Our target is the zinc-binding domain-containing protein from Photobacterium.

Target sequence: MSAVVNPYALTDKRLAQGMATGIFAITELGLEKKCTMCGDWYPFDDEFYQSYFIKAKNRHQVKAECKACCIERYRNHLRKKPQ

Starting nanobody, numbered sequentially along the chain: EVQLVESGGGLVQAGESLRLSCAASGSIFRLAMMGWYRQPPGKQREGVAAIYHLGHTKYAESVKGRFAISKANAKNTVYLQMNSLRPEDTAVYYCKVRQRGQEYWGQGTQVTVSS

Folding the sequences together gives this model.
């Protein structure tokens, strides 16, 4: 677990729990998260997952779905409208 | 169903370059991850580089600054440019596509770097 880039500063406990439940994985390519929508794995960072800073908690909240799935959901919504 | 064909491996001297290619056939989803993995002699397969649907790339620390992954979307082909090769880069290199919960692997291409 040491030397892994962890841009959202997950605690070791949270990382271990997520790895045990199949949510996170650490590889030579870094820390990845499983997207809850498509089931595919992406790097756990702001290129692939949207986060929000929550002032009341003084921390980031990260969305469970990857950015790509969020975009695809929007496109599917638009396609269903003409029907 | 995706089929992957790697090419470009071979024997080179330390400090030289090689370019690997992986041509994917079949239906490639536009959100697919494509990547390169390698298995050094007597070791487990390890990740080398990945390219994701918007062109985002990730690299193992051992190859950063020396290797570059790229893809040609119109050809469904991913490339690995390997510069400043070292003997420790000797491995069988595998192409991978990951999409819709499935992983597809090529048969591998041998890269041997002599000192």
């Amino acid at each position: 677990m040491s030397a892994v880039v962890n841009p959202y500063a997950l605690t070791d406990k949270r990382l271990a729990q997520g790895m045990a439940t199949g949510i996170f994985a650490i590889t030579e390519l870094g820390l990845e998260k499983k997207c809850t929508m498509c089931g595919d794995w992406y790097p756990f960072d702001d290129e692939f997952y949207q986060s929000y800073f929550i002032k009341a908690k003084n921390r980031h909240q990260v969305k469970a779905e990857c950015k790509a799935c969020c975009i695809e959901r929007y496109r599917n919504h638009l396609r269903k409208k003409p029907q | 169903e995706v089929q992957l064909v790697e090419s470009g491996g071979g024997l080179v001297q330390a400090g030289e370059s090689l370019r690997l290619s992986c041509a994917a056939s079949g239906s490639i989803f536009r959100l697919a991850m494509m990547g390169w993995y390698r298995q050094p002699p007597g070791k487990q397969r390890e990740g080398v580089a990945a390219i994701y649907h918007l062109g985002h790339t990730k690299y193992a620390e051992s190859v950063k600054g020396r290797f570059a992954i790229s893809k040609a979307n119109a050809k469904n082909t991913v490339y690995l440019q390997m510069n400043s090769l070292r003997p420790e880069d000797t491995a069988v290199y595998y192409c991978k596509v990951r999409q819709r919960g499935q992983e597809y692997w090529g048969q591998g291409t041998q890269v041997t770097v002599s000192s």

None of these binders has been made or assayed, so every structure and binding effect here is a prediction.

## Mutant 1: R30D/Y52G

R30D/Y52G in the binder produces looser predicted binding than the template, our best design so far and for now the starting nanobody. In the template, Arg30 of CDR1 forms a salt bridge with target Glu72, though it also lies near the like-charged Arg75. Tyr52 of CDR2 hydrogen-bonds to target Glu32 and rests against Tyr42, Pro43 and Phe48. We have reversed a charge and removed a ring, and the mutant cannot be placed reliably. Either edit could be responsible.

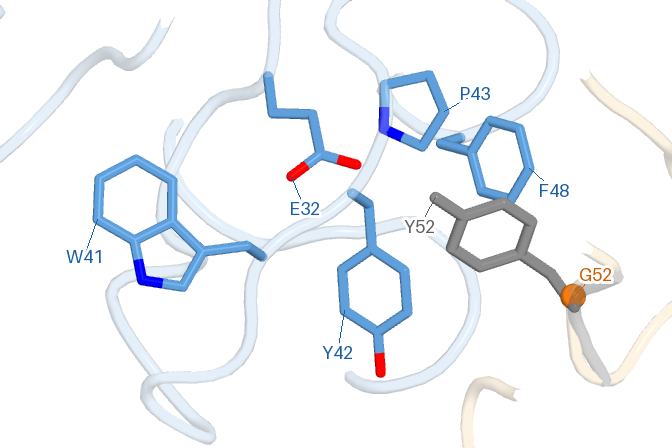
Y52G, overlaid on the template's pose near target Glu32, Tyr42, Pro43 and Phe48, with the old side chain gray, the new residue orange and the target blue. Here and below, any dashes link polar atoms that lie close in one sampled model; the text counts only contacts that most of the models share.

## Mutant 2: R30Q/Y52L

R30Q/Y52L on the binder: predicted binding is far down on the template, with no dependable pose. Glutamine has no charge to offer target Glu72. Leucine is hydrophobic, but lacks the flat face and hydroxyl of Tyr52, so it may cover the target's rings poorly.

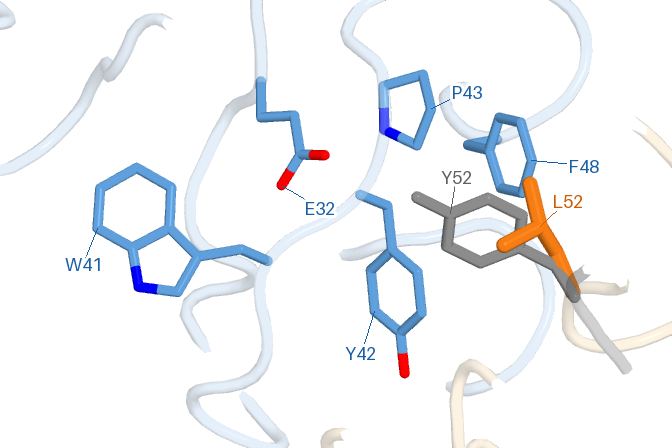
Y52L beside target Glu32, Tyr42, Pro43 and Phe48.

## Mutant 3: R98W

Looking at R98W, the computed verdict is strongly unfavorable. Arg98, in CDR3, forms a salt bridge with target Glu32, lies against Trp41 and hydrogen-bonds to its backbone. With tryptophan there, no clear binding mode emerges. This edit stands alone, so we can infer that a rigid, bulky ring is a poor substitute for a flexible polar chain at this strand.

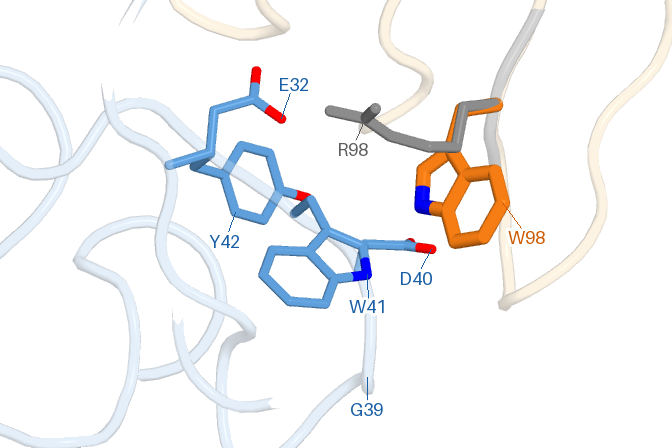
R98W, overlaid on the template's pose near target Glu32, Asp40 and Trp41.

## Mutant 4: R98Q/R100S

Within the binder, R98Q/R100S increases predicted affinity for the target. Gln98 gives up the Glu32 salt bridge and the packing on Trp41, but keeps the hydrogen bond to the Trp41 backbone. Ser100, like the arginine before it, bonds to target Asp40 through its own backbone. Binder Gly101 gains a backbone-to-backbone hydrogen bond with target Cys38, while Arg30 loses its bridge to Glu72.

Perhaps the smaller side chains let CDR3 settle closer to the target, though we cannot divide the credit. This mutant becomes the template.

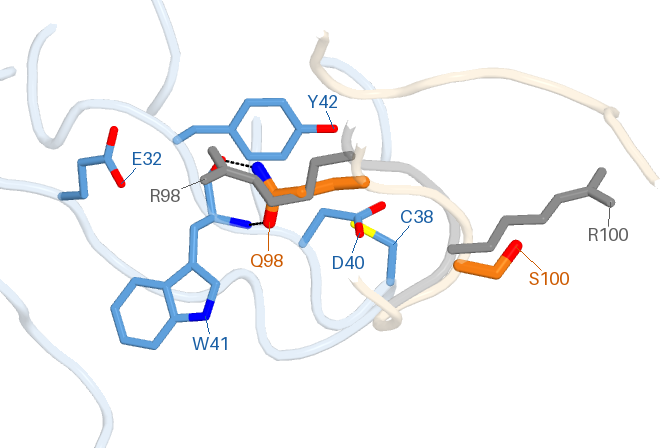
R98Q/R100S with target Glu32, Cys38, Asp40 and Trp41.

## Mutant 5: A32K/G101R

A32K/G101R, compared with the new template, produces much looser predicted binding. Ala32 in CDR1 nestles against target Asp40 and Tyr42, and Gly101 in CDR3 makes backbone hydrogen bonds to Cys38 and Asp40. Positive charges might seem to suit that aspartate, yet the pose becomes uncertain. Long side chains may crowd this close approach.

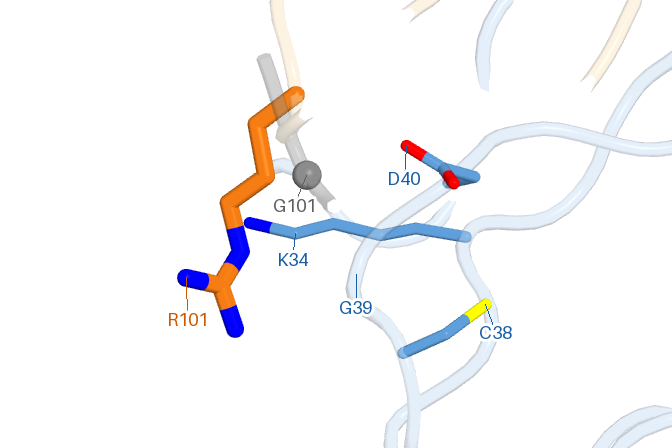
G101R near target Cys38, Gly39 and Asp40.

## Mutant 6: Y52W

Y52W on the binder: predicted binding is about level with the template. Tryptophan covers the same target residues as tyrosine, namely Tyr42, Pro43 and Phe48, and trades the hydrogen bond to Glu32 for one to the Trp41 backbone. So either large aromatic appears to serve. With no clear gain, the template keeps Tyr52.

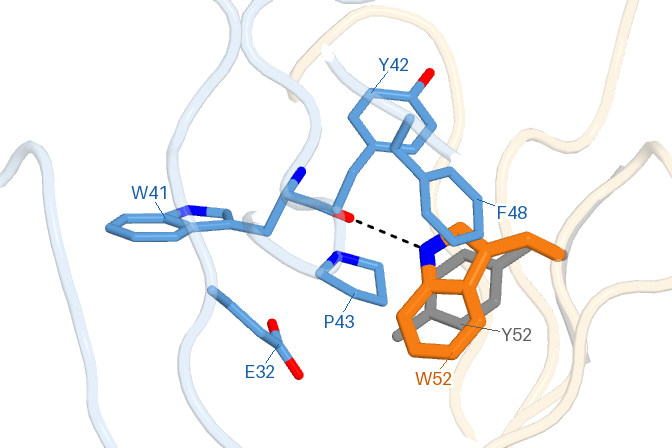
Y52W among target Glu32, Trp41, Tyr42, Pro43 and Phe48.

## Mutant 7: L31I/Q98H

For L31I/Q98H, the computed verdict is strongly unfavorable. Position 31 in CDR1 has no lasting contact with the target as either leucine or isoleucine. His98 leans on target Trp41 but lacks glutamine's hydrogen bond to its backbone. That missing bond is the likelier cause, although isoleucine could act indirectly on the loop.

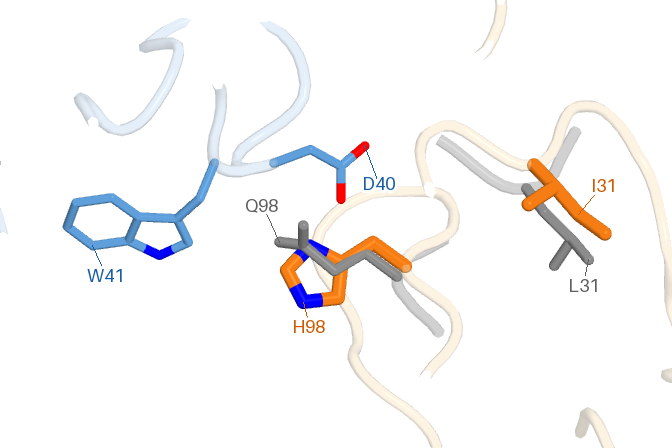
L31I/Q98H with target Asp40 and Trp41.

## Mutant 8: Y52T/S100A

The Y52T/S100A change sharply decreases the binder's predicted affinity, and its placement is unresolved. Ser100 holds target Asp40 through its backbone, which alanine could in principle also do. Suspicion therefore falls on Thr52, probably too short to span target Tyr42, Pro43 and Phe48.

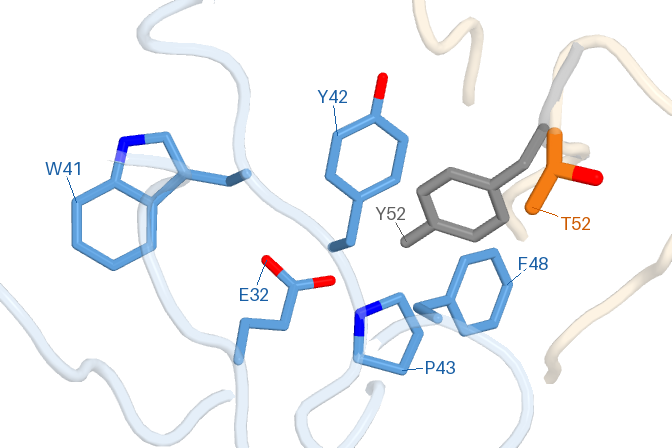
Y52T, overlaid on the template's pose near target Tyr42, Pro43 and Phe48.

## Mutant 9: A32I/Y52N

A32I/Y52N produces far looser predicted binding than the template. Isoleucine adds branched bulk where Ala32 meets target Asp40 and Tyr42, and asparagine puts a small polar group where Tyr52 covers the hydrophobic patch. Either could explain why no convincing complex forms.

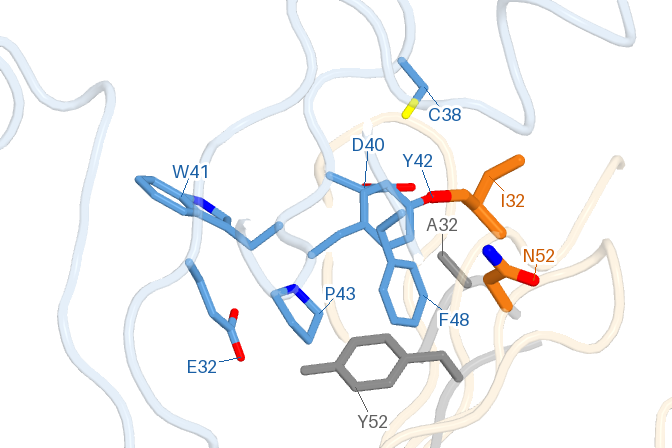
A32I/Y52N near target Asp40, Tyr42, Pro43 and Phe48.

## Mutant 10: H56K/G101R

H56K/G101R on the binder: predicted binding is down against the template. In CDR2, Lys56 keeps histidine's contacts with target Glu47 and Phe48 and adds a salt bridge to Glu47. Arg101 lies along target Cys38 and Gly39, hydrogen-bonds to the Met37 backbone and still holds Asp40. But glycine's backbone bond to Cys38 disappears, as does the bond from binder Ser100 to Asp40.

Those backbone bonds may be worth more than the new contacts. Notice also that Arg101 can adopt a pose here, which points toward Lys32 as a problem in mutant 5.

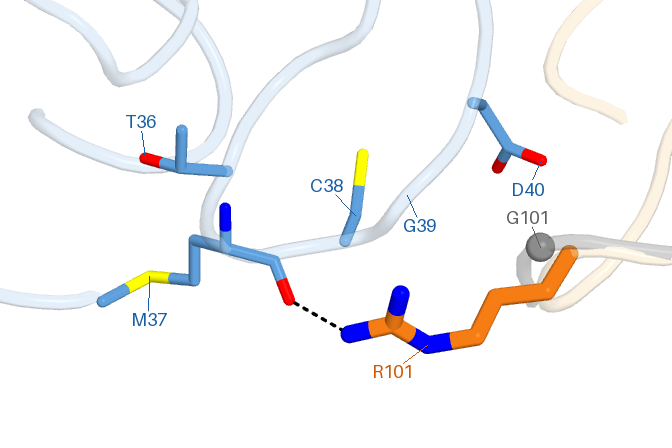
G101R along target Met37, Cys38, Gly39 and Asp40.

## Mutant 11: Y52E/Y59W

Looking at Y52E/Y59W, the predicted verdict is heavily unfavorable, with no trustworthy pose. Tyr59 in CDR2 only grazes target Glu28 and Leu29. Glu52, meanwhile, replaces a well-packed ring with a negative charge near target Glu32. That seems the larger disturbance, though we never see either edit alone.

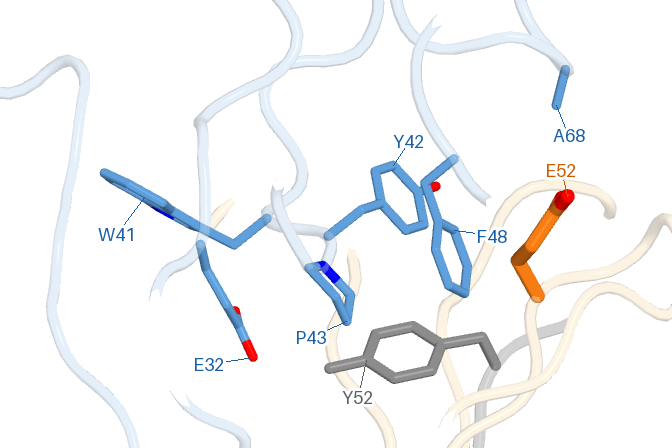
Y52E near target Glu32, Tyr42, Pro43 and Phe48.

## Mutant 12: H53G/Q98R

Within the binder, H53G/Q98R greatly decreases expected affinity and leaves the docking uncertain. His53 in CDR2 touches target Tyr42, and glycine removes that side chain while making the loop more flexible. Arg98 bonded to the target's Trp41 backbone in the starting design, just as Gln98 does now, so a drop this large may owe more to losing the histidine.

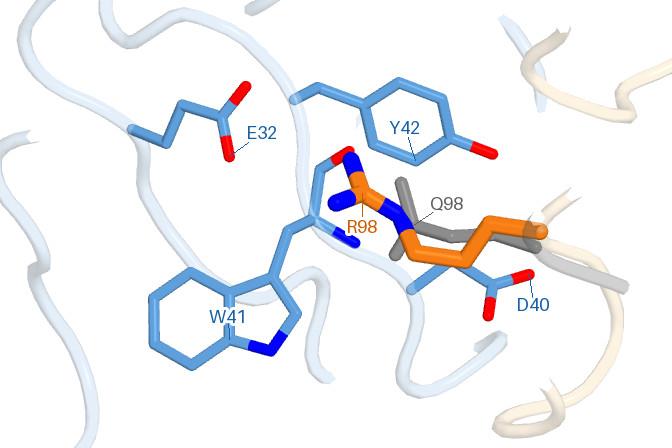
Q98R near target Glu32, Asp40 and Trp41.

## Mutant 13: K58L

K58L, compared with the template, produces looser predicted binding. Lys58 in CDR2 rests on target Pro43 and forms a salt bridge with Asp45. Leucine keeps the proline contact but loses the bridge, and a new contact between binder Gln98 and target Asp40 does not compensate. A positive charge appears useful beside this acidic loop.

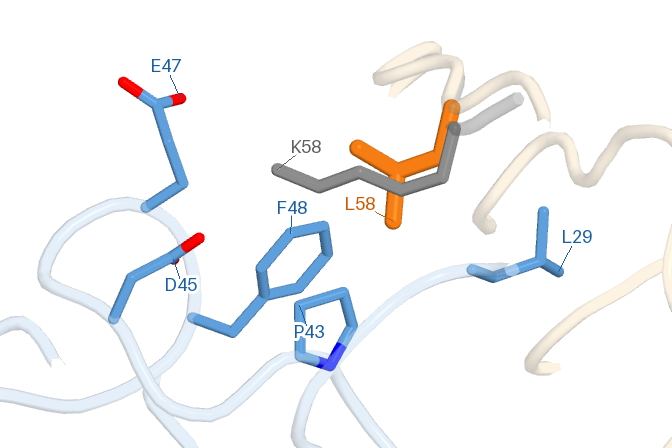
K58L beside target Pro43, Asp45 and Glu47.

## Mutant 14: Y52R/G101T

Y52R/G101T on the binder: computed binding is far below the template, and no pose stands out. Arginine could in principle pair with target Glu32, but may not reproduce tyrosine's fit over Tyr42, Pro43 and Phe48. Threonine restricts the backbone where Gly101 bonds to target Cys38 and Asp40. Both may contribute.

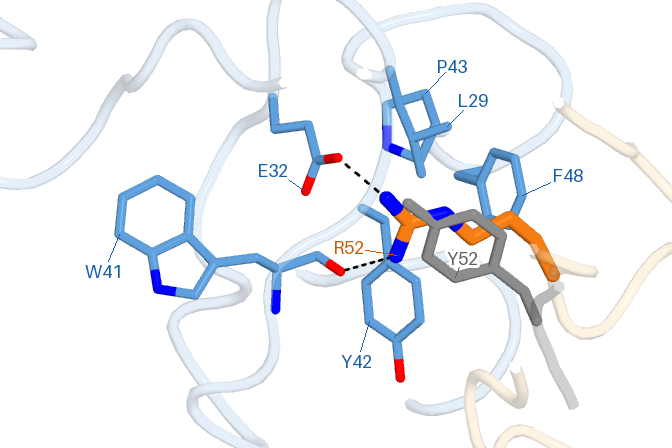
Y52R near target Glu32, Tyr42, Pro43 and Phe48.

## Mutant 15: Y52H/S100D

For Y52H/S100D, the predicted verdict is strongly unfavorable. Histidine is aromatic, but smaller and more polar than Tyr52, and may leave the target's patch partly uncovered. Asp100 brings a negative charge to the position that bonds to target Asp40, inviting repulsion. Without a reliable structure, both explanations remain tentative.

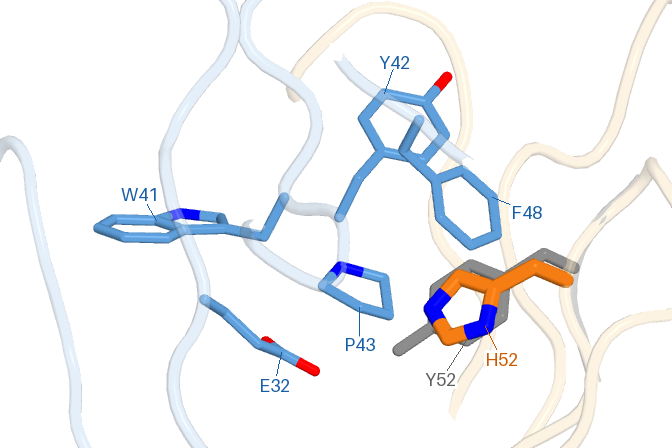
Y52H near target Tyr42, Pro43 and Phe48.

## Mutant 16: L54N

The L54N change increases the binder's predicted affinity. Leu54 in CDR2 has no persistent target contact, whereas Asn54 sits against target Phe48. Other contacts shift too. Binder His53 reaches Phe48, Leu31 meets the target's helical Ala68, and Arg30 regains its bridge to Glu72. In exchange, binder Ala32 leaves Asp40 and Tyr42, and Tyr52 loses its bond to Glu32.

Asparagine often suits turns, so it may reshape CDR2 helpfully. We carry it into the template.

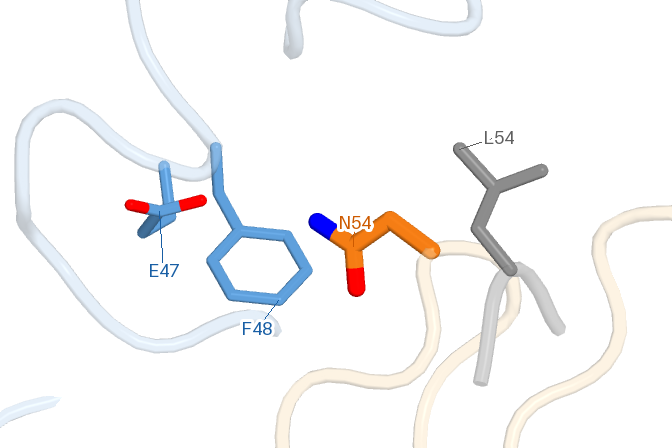
L54N beside target Glu47 and Phe48.

## Mutant 17: Y52W/H56Y

Y52W/H56Y produces tighter predicted binding than the template. Trp52 keeps the contacts with target Tyr42, Pro43 and Phe48 and adds a hydrogen bond to the Trp41 backbone. Tyr56 lies against target Glu47 and Phe48, as histidine did, but with a larger ring. Binder Ala32 returns to Asp40 and Tyr42, while the contacts just gained by Arg30, Leu31 and His53 fall away.

Y52W alone was about neutral earlier, so the gain may come from Tyr56, or from tryptophan working better alongside Asn54 and Tyr56. Both edits are kept.

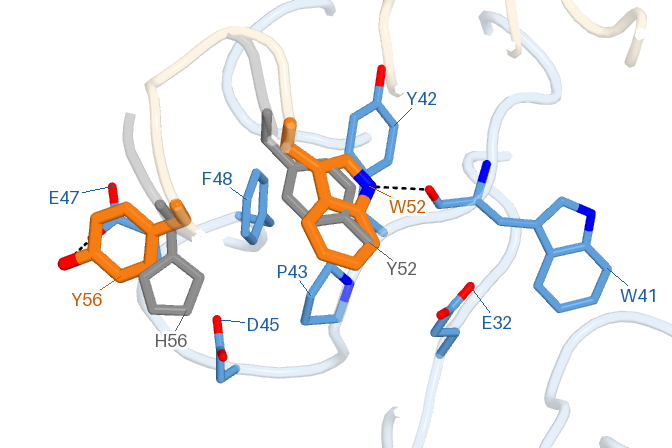
Y52W/H56Y with target Trp41, Tyr42, Pro43, Glu47 and Phe48.

## What the target asks of a binder

Our best design is mutant 17, carrying Y52W/L54N/H56Y/R98Q/R100S. It is predicted to bind far better than the starting nanobody, and its interface is modelled with confidence.

Final sequence: EVQLVESGGGLVQAGESLRLSCAASGSIFRLAMMGWYRQPPGKQREGVAAIWHNGYTKYAESVKGRFAISKANAKNTVYLQMNSLRPEDTAVYYCKVQQSGQEYWGQGTQVTVSS

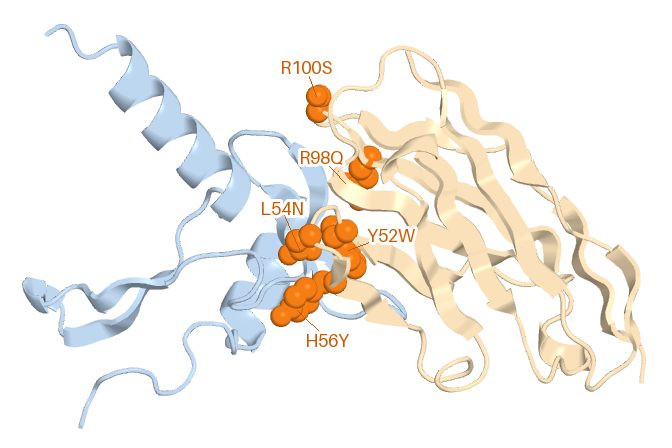
The whole final complex, with the target pale blue, the binder pale orange and side chains that differ from the start as orange spheres.

The predictions favor, first, a large aromatic at binder position 52, covering target Tyr42, Pro43 and Phe48. Every mutant with anything but tyrosine or tryptophan there fares worse, though each carries a second edit. Around it, they favor keeping His53 against Tyr42, with Asn54 and Tyr56 against Phe48 and Glu47, to which Asn54 hydrogen-bonds in the final model. Lysine is preferred to leucine at 58, although only its Pro43 contact persists in that model.

Second, they favor hydrogen bonding along the target stretch from Cys38 to Trp41. That means glutamine at binder position 98 to reach the Trp41 backbone, serine at 100 and glycine at 101 for backbone bonds, and a small alanine at 32 beside Asp40 and Tyr42.

They argue against rings at 98 and, less directly, against bulk at 32 or 101 and a negative charge at 100. Salt bridges alone are a poor guide: the design with the best predicted binding does without those the starting nanobody makes, relying on aromatic packing and backbone hydrogen bonds.